# Editing an antibody Fv against CyaY

The target is the iron-sulfur cluster assembly protein CyaY from Burkholderia cenocepacia.

Target sequence: MSDTEYLARAEAVLAAVERTVDVANDGDHDIDLERNGSVLTLTFENGSKIIVNLQPPMKEVWIAAKAGGFHYRFIDGEWRDTRTGTEFFSALTDYATQQAGLPITFSA

Starting Fv, numbered sequentially along each chain: VH: QVQLVQSGAEVKKPGASVKVSCKASGYTFTSYAHHWVRQAPGQGLEWMGYILPLVDEIKYNEKFRGKATMTSDTSASTAYMELSSLRSDDTAVYYCARALEFFVVAAYWGQGTTVTVSS VL: DIVMTQSPSTLSASVGDRVTITCKASQDINGYLAWYQQKPGKAPKLLISDATHLQSGVPSRFSGSGSGTEFTLTISSLQPDDFATYFCQQYFGIPYTFGQGTKLEIK

Here is the predicted structure of the unmutated complex.
Amino acid sequence: MSDTEYLARAEAVLAAVERTVDVANDGDHDIDLERNGSVLTLTFENGSKIIVNLQPPMKEVWIAAKAGGFHYRFIDGEWRDTRTGTEFFSALTDYATQQAGLPITFSA
Amino acid sequence: QVQLVQSGAEVKKPGASVKVSCKASGYTFTSYAHHWVRQAPGQGLEWMGYILPLVDEIKYNEKFRGKATMTSDTSASTAYMELSSLRSDDTAVYYCARALEFFVVAAYWGQGTTVTVSS
Amino acid sequence: DIVMTQSPSTLSASVGDRVTITCKASQDINGYLAWYQQKPGKAPKLLISDATHLQSGVPSRFSGSGSGTEFTLTISSLQPDDFATYFCQQYFGIPYTFGQGTKLEIK
Repeated sequence: MSDTEYLARAEAVLAAVERTVDVANDGDHDIDLERNGSVLTLTFENGSKIIVNLQPPMKEVWIAAKAGGFHYRFIDGEWRDTRTGTEFFSALTDYATQQAGLPITFSA
Repeated sequence: QVQLVQSGAEVKKPGASVKVSCKASGYTFTSYAHHWVRQAPGQGLEWMGYILPLVDEIKYNEKFRGKATMTSDTSASTAYMELSSLRSDDTAVYYCARALEFFVVAAYWGQGTTVTVSS
Repeated sequence: DIVMTQSPSTLSASVGDRVTITCKASQDINGYLAWYQQKPGKAPKLLISDATHLQSGVPSRFSGSGSGTEFTLTISSLQPDDFATYFCQQYFGIPYTFGQGTKLEIK
């Protein structure tokens, strides 16, 4: 995957996360969303955070959450956890739901 | 510049506790994991765990769960590791190290703290 | 735990030599491997991350290669400053285990 293709696909991930949070905040959620370049920070009402950031040198997308640090590579049309194979948006849904205390579903 | 300064050498008797400090400067302390690594005399390196305040994450090598307690004081930009119920085989140099990126491999190392446990 | 086995344990070499040190993982670690250099009485220094990514300030004579379970650190032309102990470390699975080390000695 070229650097240009990586950036386009990885930026689409950040955009999808931002859209989901915006929609959630129109409903029952109050999630603070901060973007600084390639780093996206979600802050929940209880003060806990999830970080999603791009890692261009490795062509990865990372999640830092209370559950741990997770690395994703683009494999067979999806972003997959390099240890478990778990799909990115499914995993983020799980981590964010736990930290928000209220269901939130992320999708591409 | 990234800098990690650890507390000085300690000599302890078996059964005592010791708390090693790791003072950080030159970066936002809470944004990076701080790893703890030990090295017994003449031995290799052994990963003990990390703490990442940004997301309230702590991970231990299970070998050291109950022996080591990692904490931090974010207002002082300082990571701590306390070792309890010291035994002679806890004699080692203990390093703190900042991750390269958030929670990835240790890139910036403190000078090490020698802990000697002897009767 | 993922076991990291380095070979050789001790290596004697001369200035100018090409040196290789190997590290074998007990399972596929997906390239999550670092190489460190350590001199007596000093903290380890990170040389290479992600099996092949040379760290800033590390001389270009150092290189890393490998994938899956087998990884190699190469010094293309050994310099006096390179005599040290070298460790690999995996960060694929907790605990993040180190290899036992390779002591590189002058001969």

Every structure and outcome here is computed, not measured.

## Heavy Glu57Tyr + heavy Phe103Thr + light Tyr32Gln

Q: What comes of adding one aromatic ring and removing two?

A: The mutant ranks far below the starting design, which remains the baseline. Originally, heavy Glu57 touches target Gly68, heavy Phe103 lies against target Trp62, Ala64, Gly69 and His71, and light Tyr32 hydrogen-bonds to target Glu60, His71 and Thr82. The mutant cannot be placed reliably. Losing two well-connected rings is a likely cause, though no edit is isolated.

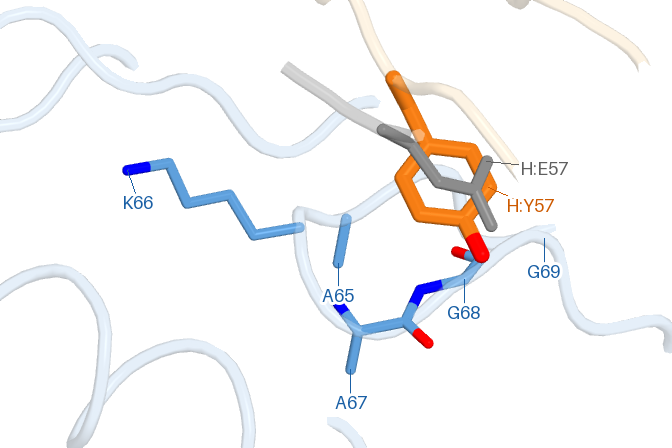
Heavy Glu57Tyr, with the old side chain in gray, the new one in orange and target Ala65 through Gly69 in blue. Each close-up shows one of several predicted models, with close polar atoms joined by dashes; the description keeps to bonds found in a majority of the models.

## Heavy Leu54Trp

Q: How does a bulkier hydrophobic residue fare in CDR-H2?

A: Predicted affinity falls sharply. Heavy Leu54 rests on Lys49 and Ile51 in a target strand, whereas the tryptophan version yields no trustworthy binding arrangement. The indole may simply be too large for that spot.

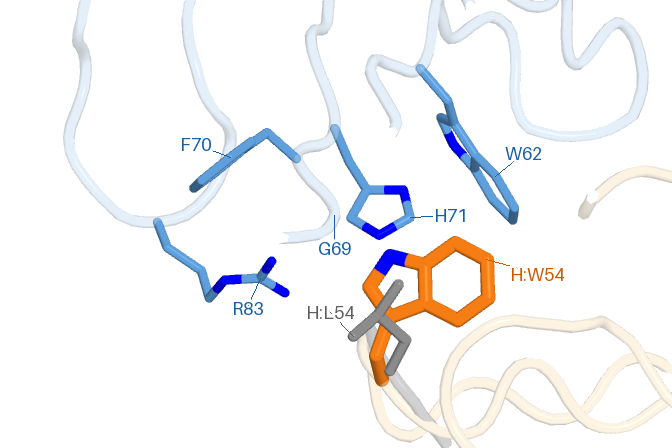
Heavy Leu54Trp, with the old binder laid onto the new pose and target Trp62, Gly69, Phe70, His71 and Arg83 drawn.

## Heavy Glu57Leu + Phe102Gly + Val104Ser

Q: What if CDR-H2 loses a charge while two CDR-H3 residues shrink?

A: This is predicted to be highly advantageous, and all three edits enter the baseline. Heavy Leu57 keeps the contact with target Gly68, and heavy Ser104 the one with target Trp62. Heavy Gly102 gives up the ring's contacts with target Ile51 and Asn53, while heavy Glu101 now reaches target Gln55. Leucine may suit the surface at Gly68 better than a carboxylate does, but the contacts do not explain so large a gain.

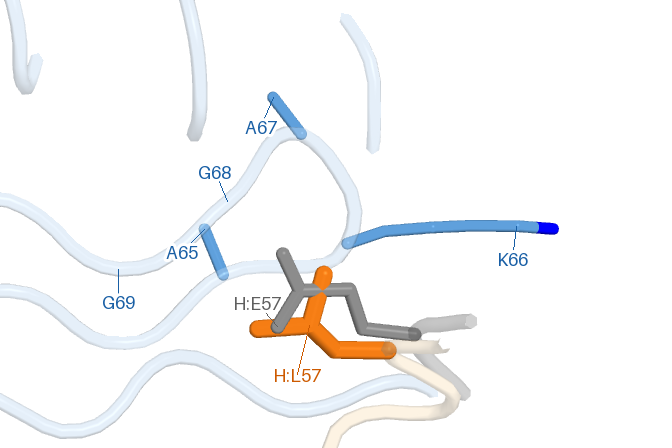
Heavy Glu57Leu beside target Ala65 through Gly69.

## Heavy Gly102Phe + light Gly31Glu + light His53Tyr

Q: Does restoring the ring alongside two light-chain edits make a difference?

A: Predicted affinity holds about level, and the baseline stays. Unlike glycine, heavy Phe102 covers target Val39, Ile51 and Asn53. Light Glu31 adds a salt bridge to target Arg73, and light Tyr53 leans on target Pro57, which histidine only grazes. However, light Asn30 loses its hydrogen bonds to Arg73, so gains and losses may cancel.

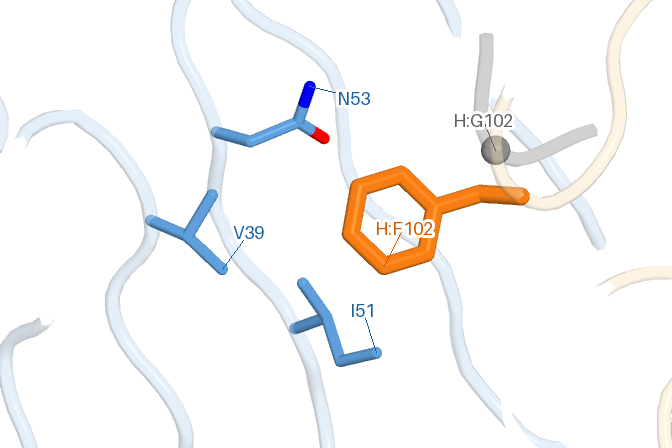
Heavy Gly102Phe with target Val39, Ile51 and Asn53.

## Heavy Glu101Gly + Gly102Ile + Ala106Ser

Q: What happens when bulk shifts along CDR-H3?

A: The edits are predicted to be tolerated, without enough change to replace the baseline. Heavy Ile102 gains contact with target Ile51 and Asn53, perhaps offsetting heavy Gly101, which leaves target Gln55 and only brushes Trp62. Heavy residue 106 makes no lasting contact in either form.

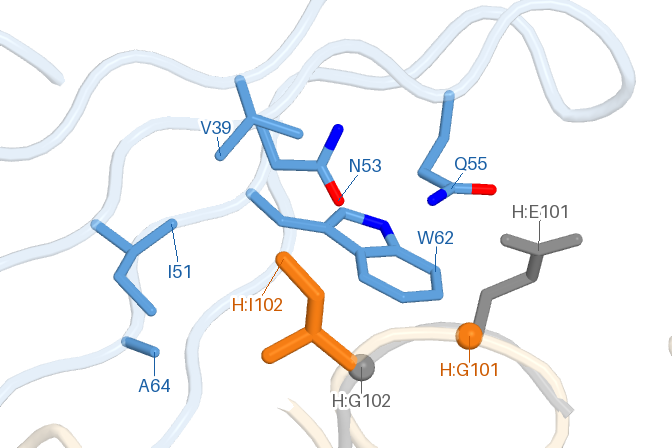
Heavy Gly102Ile + Glu101Gly with target Val39, Ile51, Asn53, Gln55, Trp62 and Ala64.

## Light Phe92Tyr

Q: Does a hydroxyl on this CDR-L3 ring matter?

A: The mutant ranks about even with the baseline and is not kept. Both rings lie against target Arg83, and the hydrogen bond to it comes from the binder's backbone, so it needs no hydroxyl. New hydrogen bonds elsewhere, to target Gln55 and Pro57, bring no evident benefit.

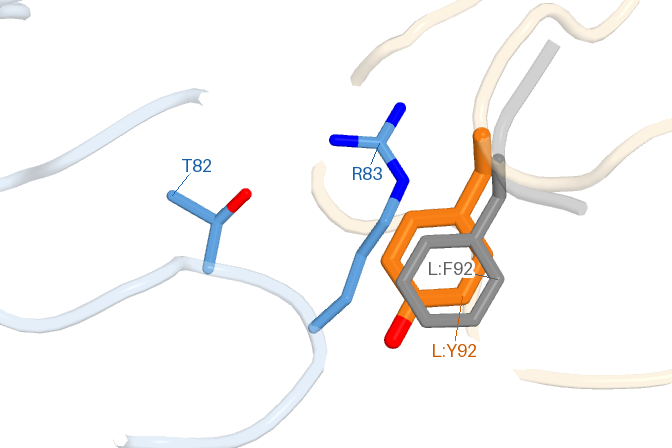
Light Phe92Tyr beside target Thr82 and Arg83.

## Heavy Leu54Ile + Val55Ile + Glu101Gly

Q: How do two aliphatic swaps combine with removing an acid?

A: The result is expected to be a much weaker binder. Heavy Ile54 only skims target Lys49 and Ile51. Heavy Ile55 keeps target Ala64 and Ala65 but loses valine's contacts with Lys49 and Ile51, and heavy Gly101 hardly reaches target Gln55 or Trp62. Since Gly101 is tolerated in an earlier combination, the loosened CDR-H2 packing is the likelier cause.

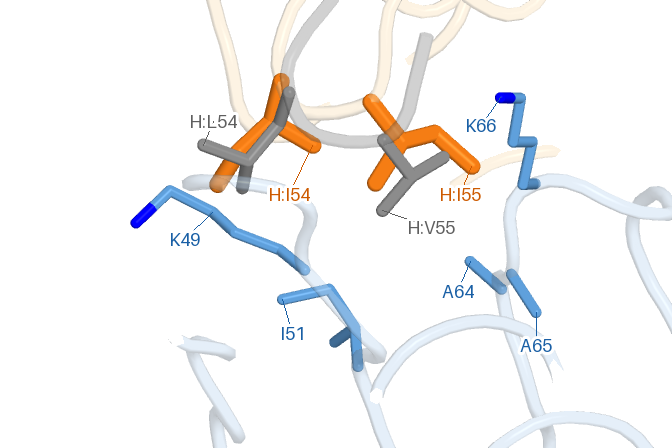
Heavy Val55Ile + Leu54Ile with target Lys49, Ile51, Ala64, Ala65 and Lys66.

## Heavy Leu52Met + heavy Leu54Glu + light Phe92Glu

Q: What do a methionine and two acids near basic target residues do?

A: Together they are predicted to be harmful. Heavy Met52 stays marginal, like the leucine it replaces. Heavy Glu54 keeps target Lys49 but loses Ile51, while light Glu92 retains its contacts with target Arg83 and adds a salt bridge. That pairing may not repay the loss of hydrophobic surface.

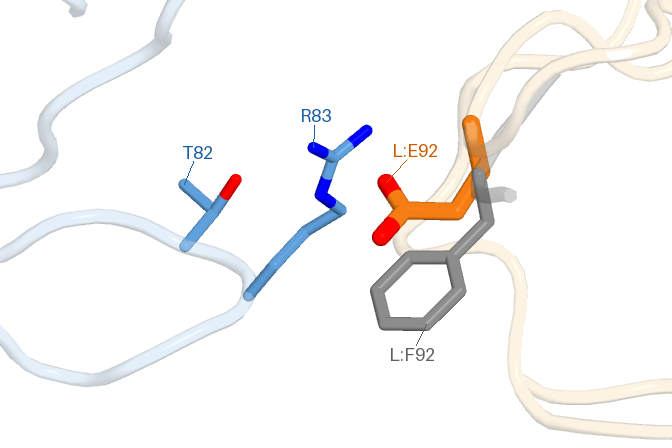
Light Phe92Glu with target Thr82 and Arg83.

## Heavy Glu101Asp + heavy Gly102Phe + light Gly93Asp

Q: What about a shorter acid and a ring in CDR-H3, plus an acid in CDR-L3?

A: Predicted affinity rises, making this the new baseline. Heavy Asp101 trades packing against target Gln55 and Trp62 for a hydrogen bond to Gln55. Heavy Phe102 again covers target Val39, Ile51 and Asn53. Light Asp93 forms a salt bridge with target Arg83 where glycine has no stable contact, adding charge pairing while sparing the neighboring ring. Any of the three may contribute.

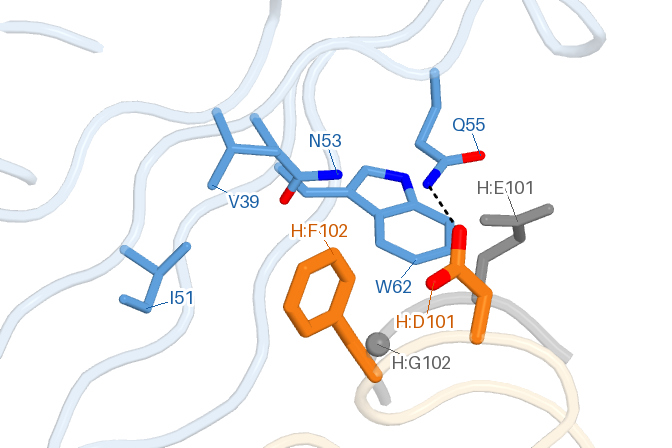
Heavy Glu101Asp + Gly102Phe with target Val39, Ile51, Asn53, Gln55 and Trp62.

## Heavy Asp101Gly

Q: What does removing this side chain alone do?

A: It is predicted to be harmless but no real help, so aspartate stays. The hydrogen bond to target Gln55 disappears, while heavy Phe103 picks up target Phe70 and light Asn30 gains a hydrogen bond to target Arg73. The Gln55 bond therefore looks dispensable.

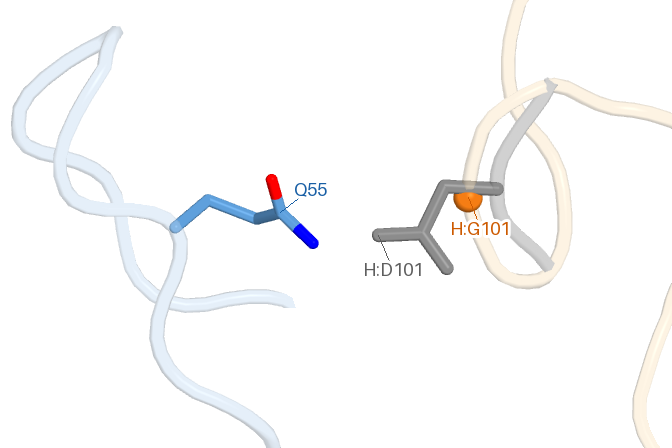
Heavy Asp101Gly beside target Gln55.

## Heavy Leu54Asp + light Asp50Leu + light Phe92Glu

Q: What if two hydrophobic residues become acidic and an acid turns hydrophobic?

A: The mutant ranks lower. Heavy Asp54 forms a salt bridge with target Lys49 but loses Ile51. Light Leu50 keeps target Met58 and adds Pro57. Light Glu92 exchanges packing against target Thr82 and Arg83 for a hydrogen bond to Thr82. Again, polar contacts seem a poor substitute for the lost packing.

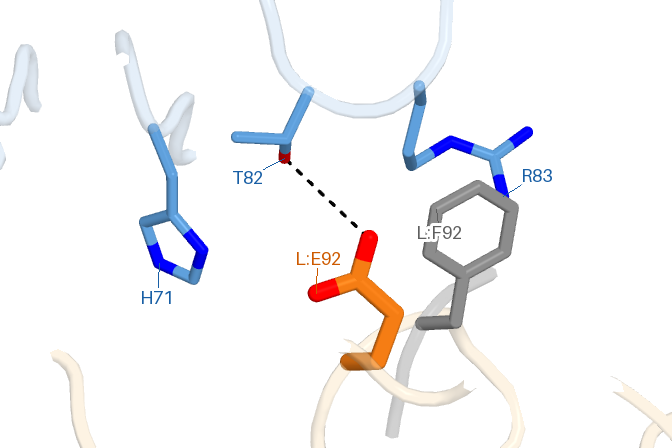
Light Phe92Glu with target His71, Thr82 and Arg83.

## Light Phe92Glu

Q: How does this edit behave by itself?

A: It is predicted to be damaging. The ring's contacts with target Thr82 and Arg83 give way to hydrogen bonds with His71 and Thr82, while light Asn30 and Tyr32 lose their own bonds to Thr82. Glutamate appears to disturb an existing network as well as remove packing. It could also account for both earlier setbacks that include it, leaving the cost of an acid at heavy 54 uncertain.

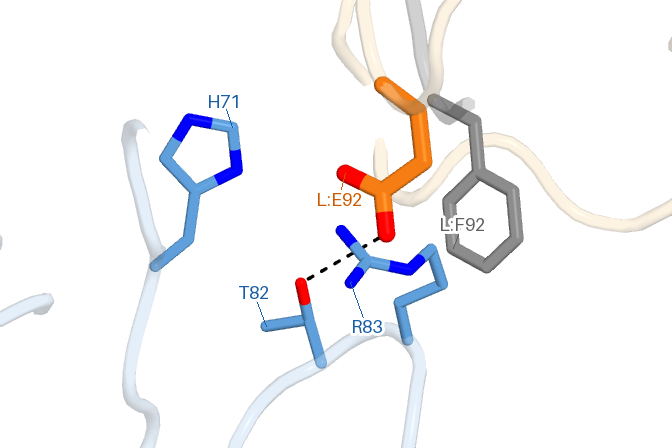
Light Phe92Glu alongside target His71, Thr82 and Arg83.

## Heavy Ser104Asp

Q: What does another negative charge in CDR-H3 do?

A: The edit is predicted to be helpful and joins the baseline. Aspartate sits against target Trp62 as serine does, and heavy Phe103 gains contact with target Phe70. The loop may settle more favorably, but that same contact appears with heavy Asp101Gly without benefit, so the reason remains unclear.

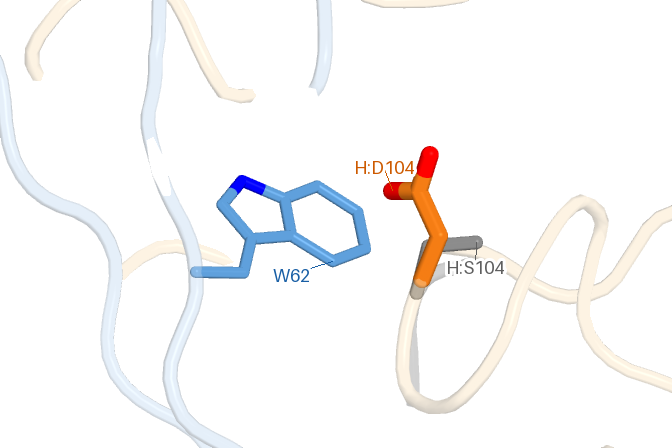
Heavy Ser104Asp beside target Trp62.

## Heavy Phe103Ala + light Tyr32Val + light Asp50Phe

Q: What follows from trimming two rings and adding one in CDR-L2?

A: Predicted affinity drops steeply, and the baseline stands. Before the edits, heavy Phe103 spans target Trp62 to Ala64 and Gly69 to His71, light Tyr32 hydrogen-bonds to target Glu60 and Thr82, and light Asp50 touches target Met58. Afterward, no dependable complex emerges. Both mutants lacking these two rings fare this way, suggesting that at least one is an anchor.

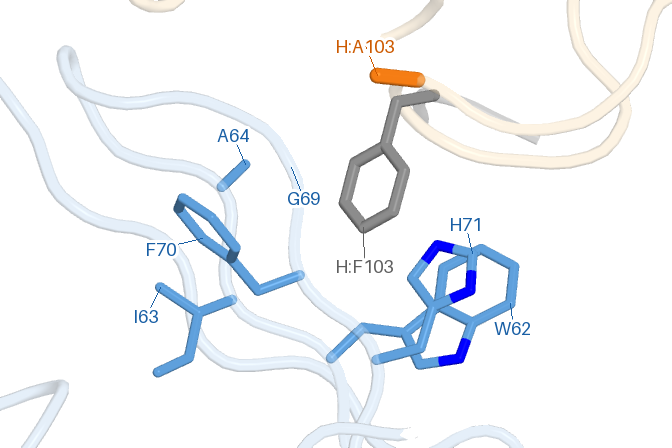
Heavy Phe103Ala with target Trp62 through Ala64 and Gly69 through His71.

## The highest-ranked design

The best of the series carries heavy Glu57Leu + heavy Glu101Asp + heavy Val104Asp + light Gly93Asp relative to the start, with heavy Phe102 back in place. It is expected to be a much stronger binder than the starting Fv, and its interface is modelled with confidence.

Final sequence: VH: QVQLVQSGAEVKKPGASVKVSCKASGYTFTSYAHHWVRQAPGQGLEWMGYILPLVDLIKYNEKFRGKATMTSDTSASTAYMELSSLRSDDTAVYYCARALDFFDVAAYWGQGTTVTVSS VL: DIVMTQSPSTLSASVGDRVTITCKASQDINGYLAWYQQKPGKAPKLLISDATHLQSGVPSRFSGSGSGTEFTLTISSLQPDDFATYFCQQYFDIPYTFGQGTKLEIK

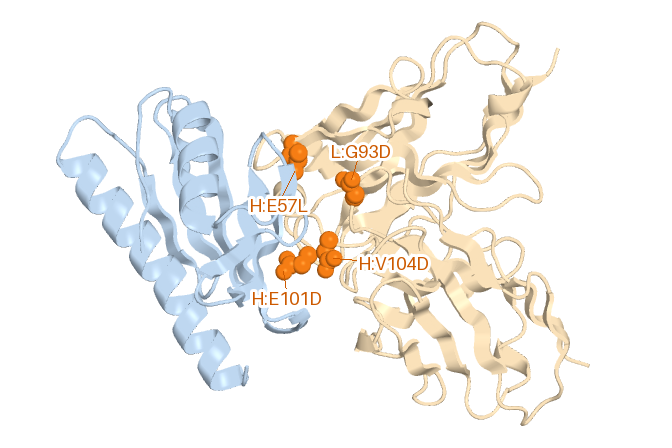
The whole final complex, with the target in pale blue, the binder in pale orange and side chains that differ from the start as orange spheres.

## What CyaY wants from a binder

The predictions favor an aromatic core: heavy Phe103 across the target strands bearing Trp62 and His71, and light Tyr32 bonded to target Glu60 and Thr82. At target Arg83, they favor phenylalanine or tyrosine at light 92, with aspartate at light 93 as a plausible charge partner.

In the heavy chain, the best design sets Leu54 and Val55 against the target's Lys49, Ile51, Ala64 and Ala65, and Leu57 against its Gly68. Aspartate outranks serine at heavy 104. Heavy 101 can do without a side chain, and heavy 102 appears forgiving, although phenylalanine there covers the target's hydrophobic Val39 and Ile51.

The predictions argue against tryptophan at heavy 54, glutamate at light 92 and removing both core rings. Less certainly, they also discourage paired isoleucines at heavy 54 and 55, or an acid at heavy 54.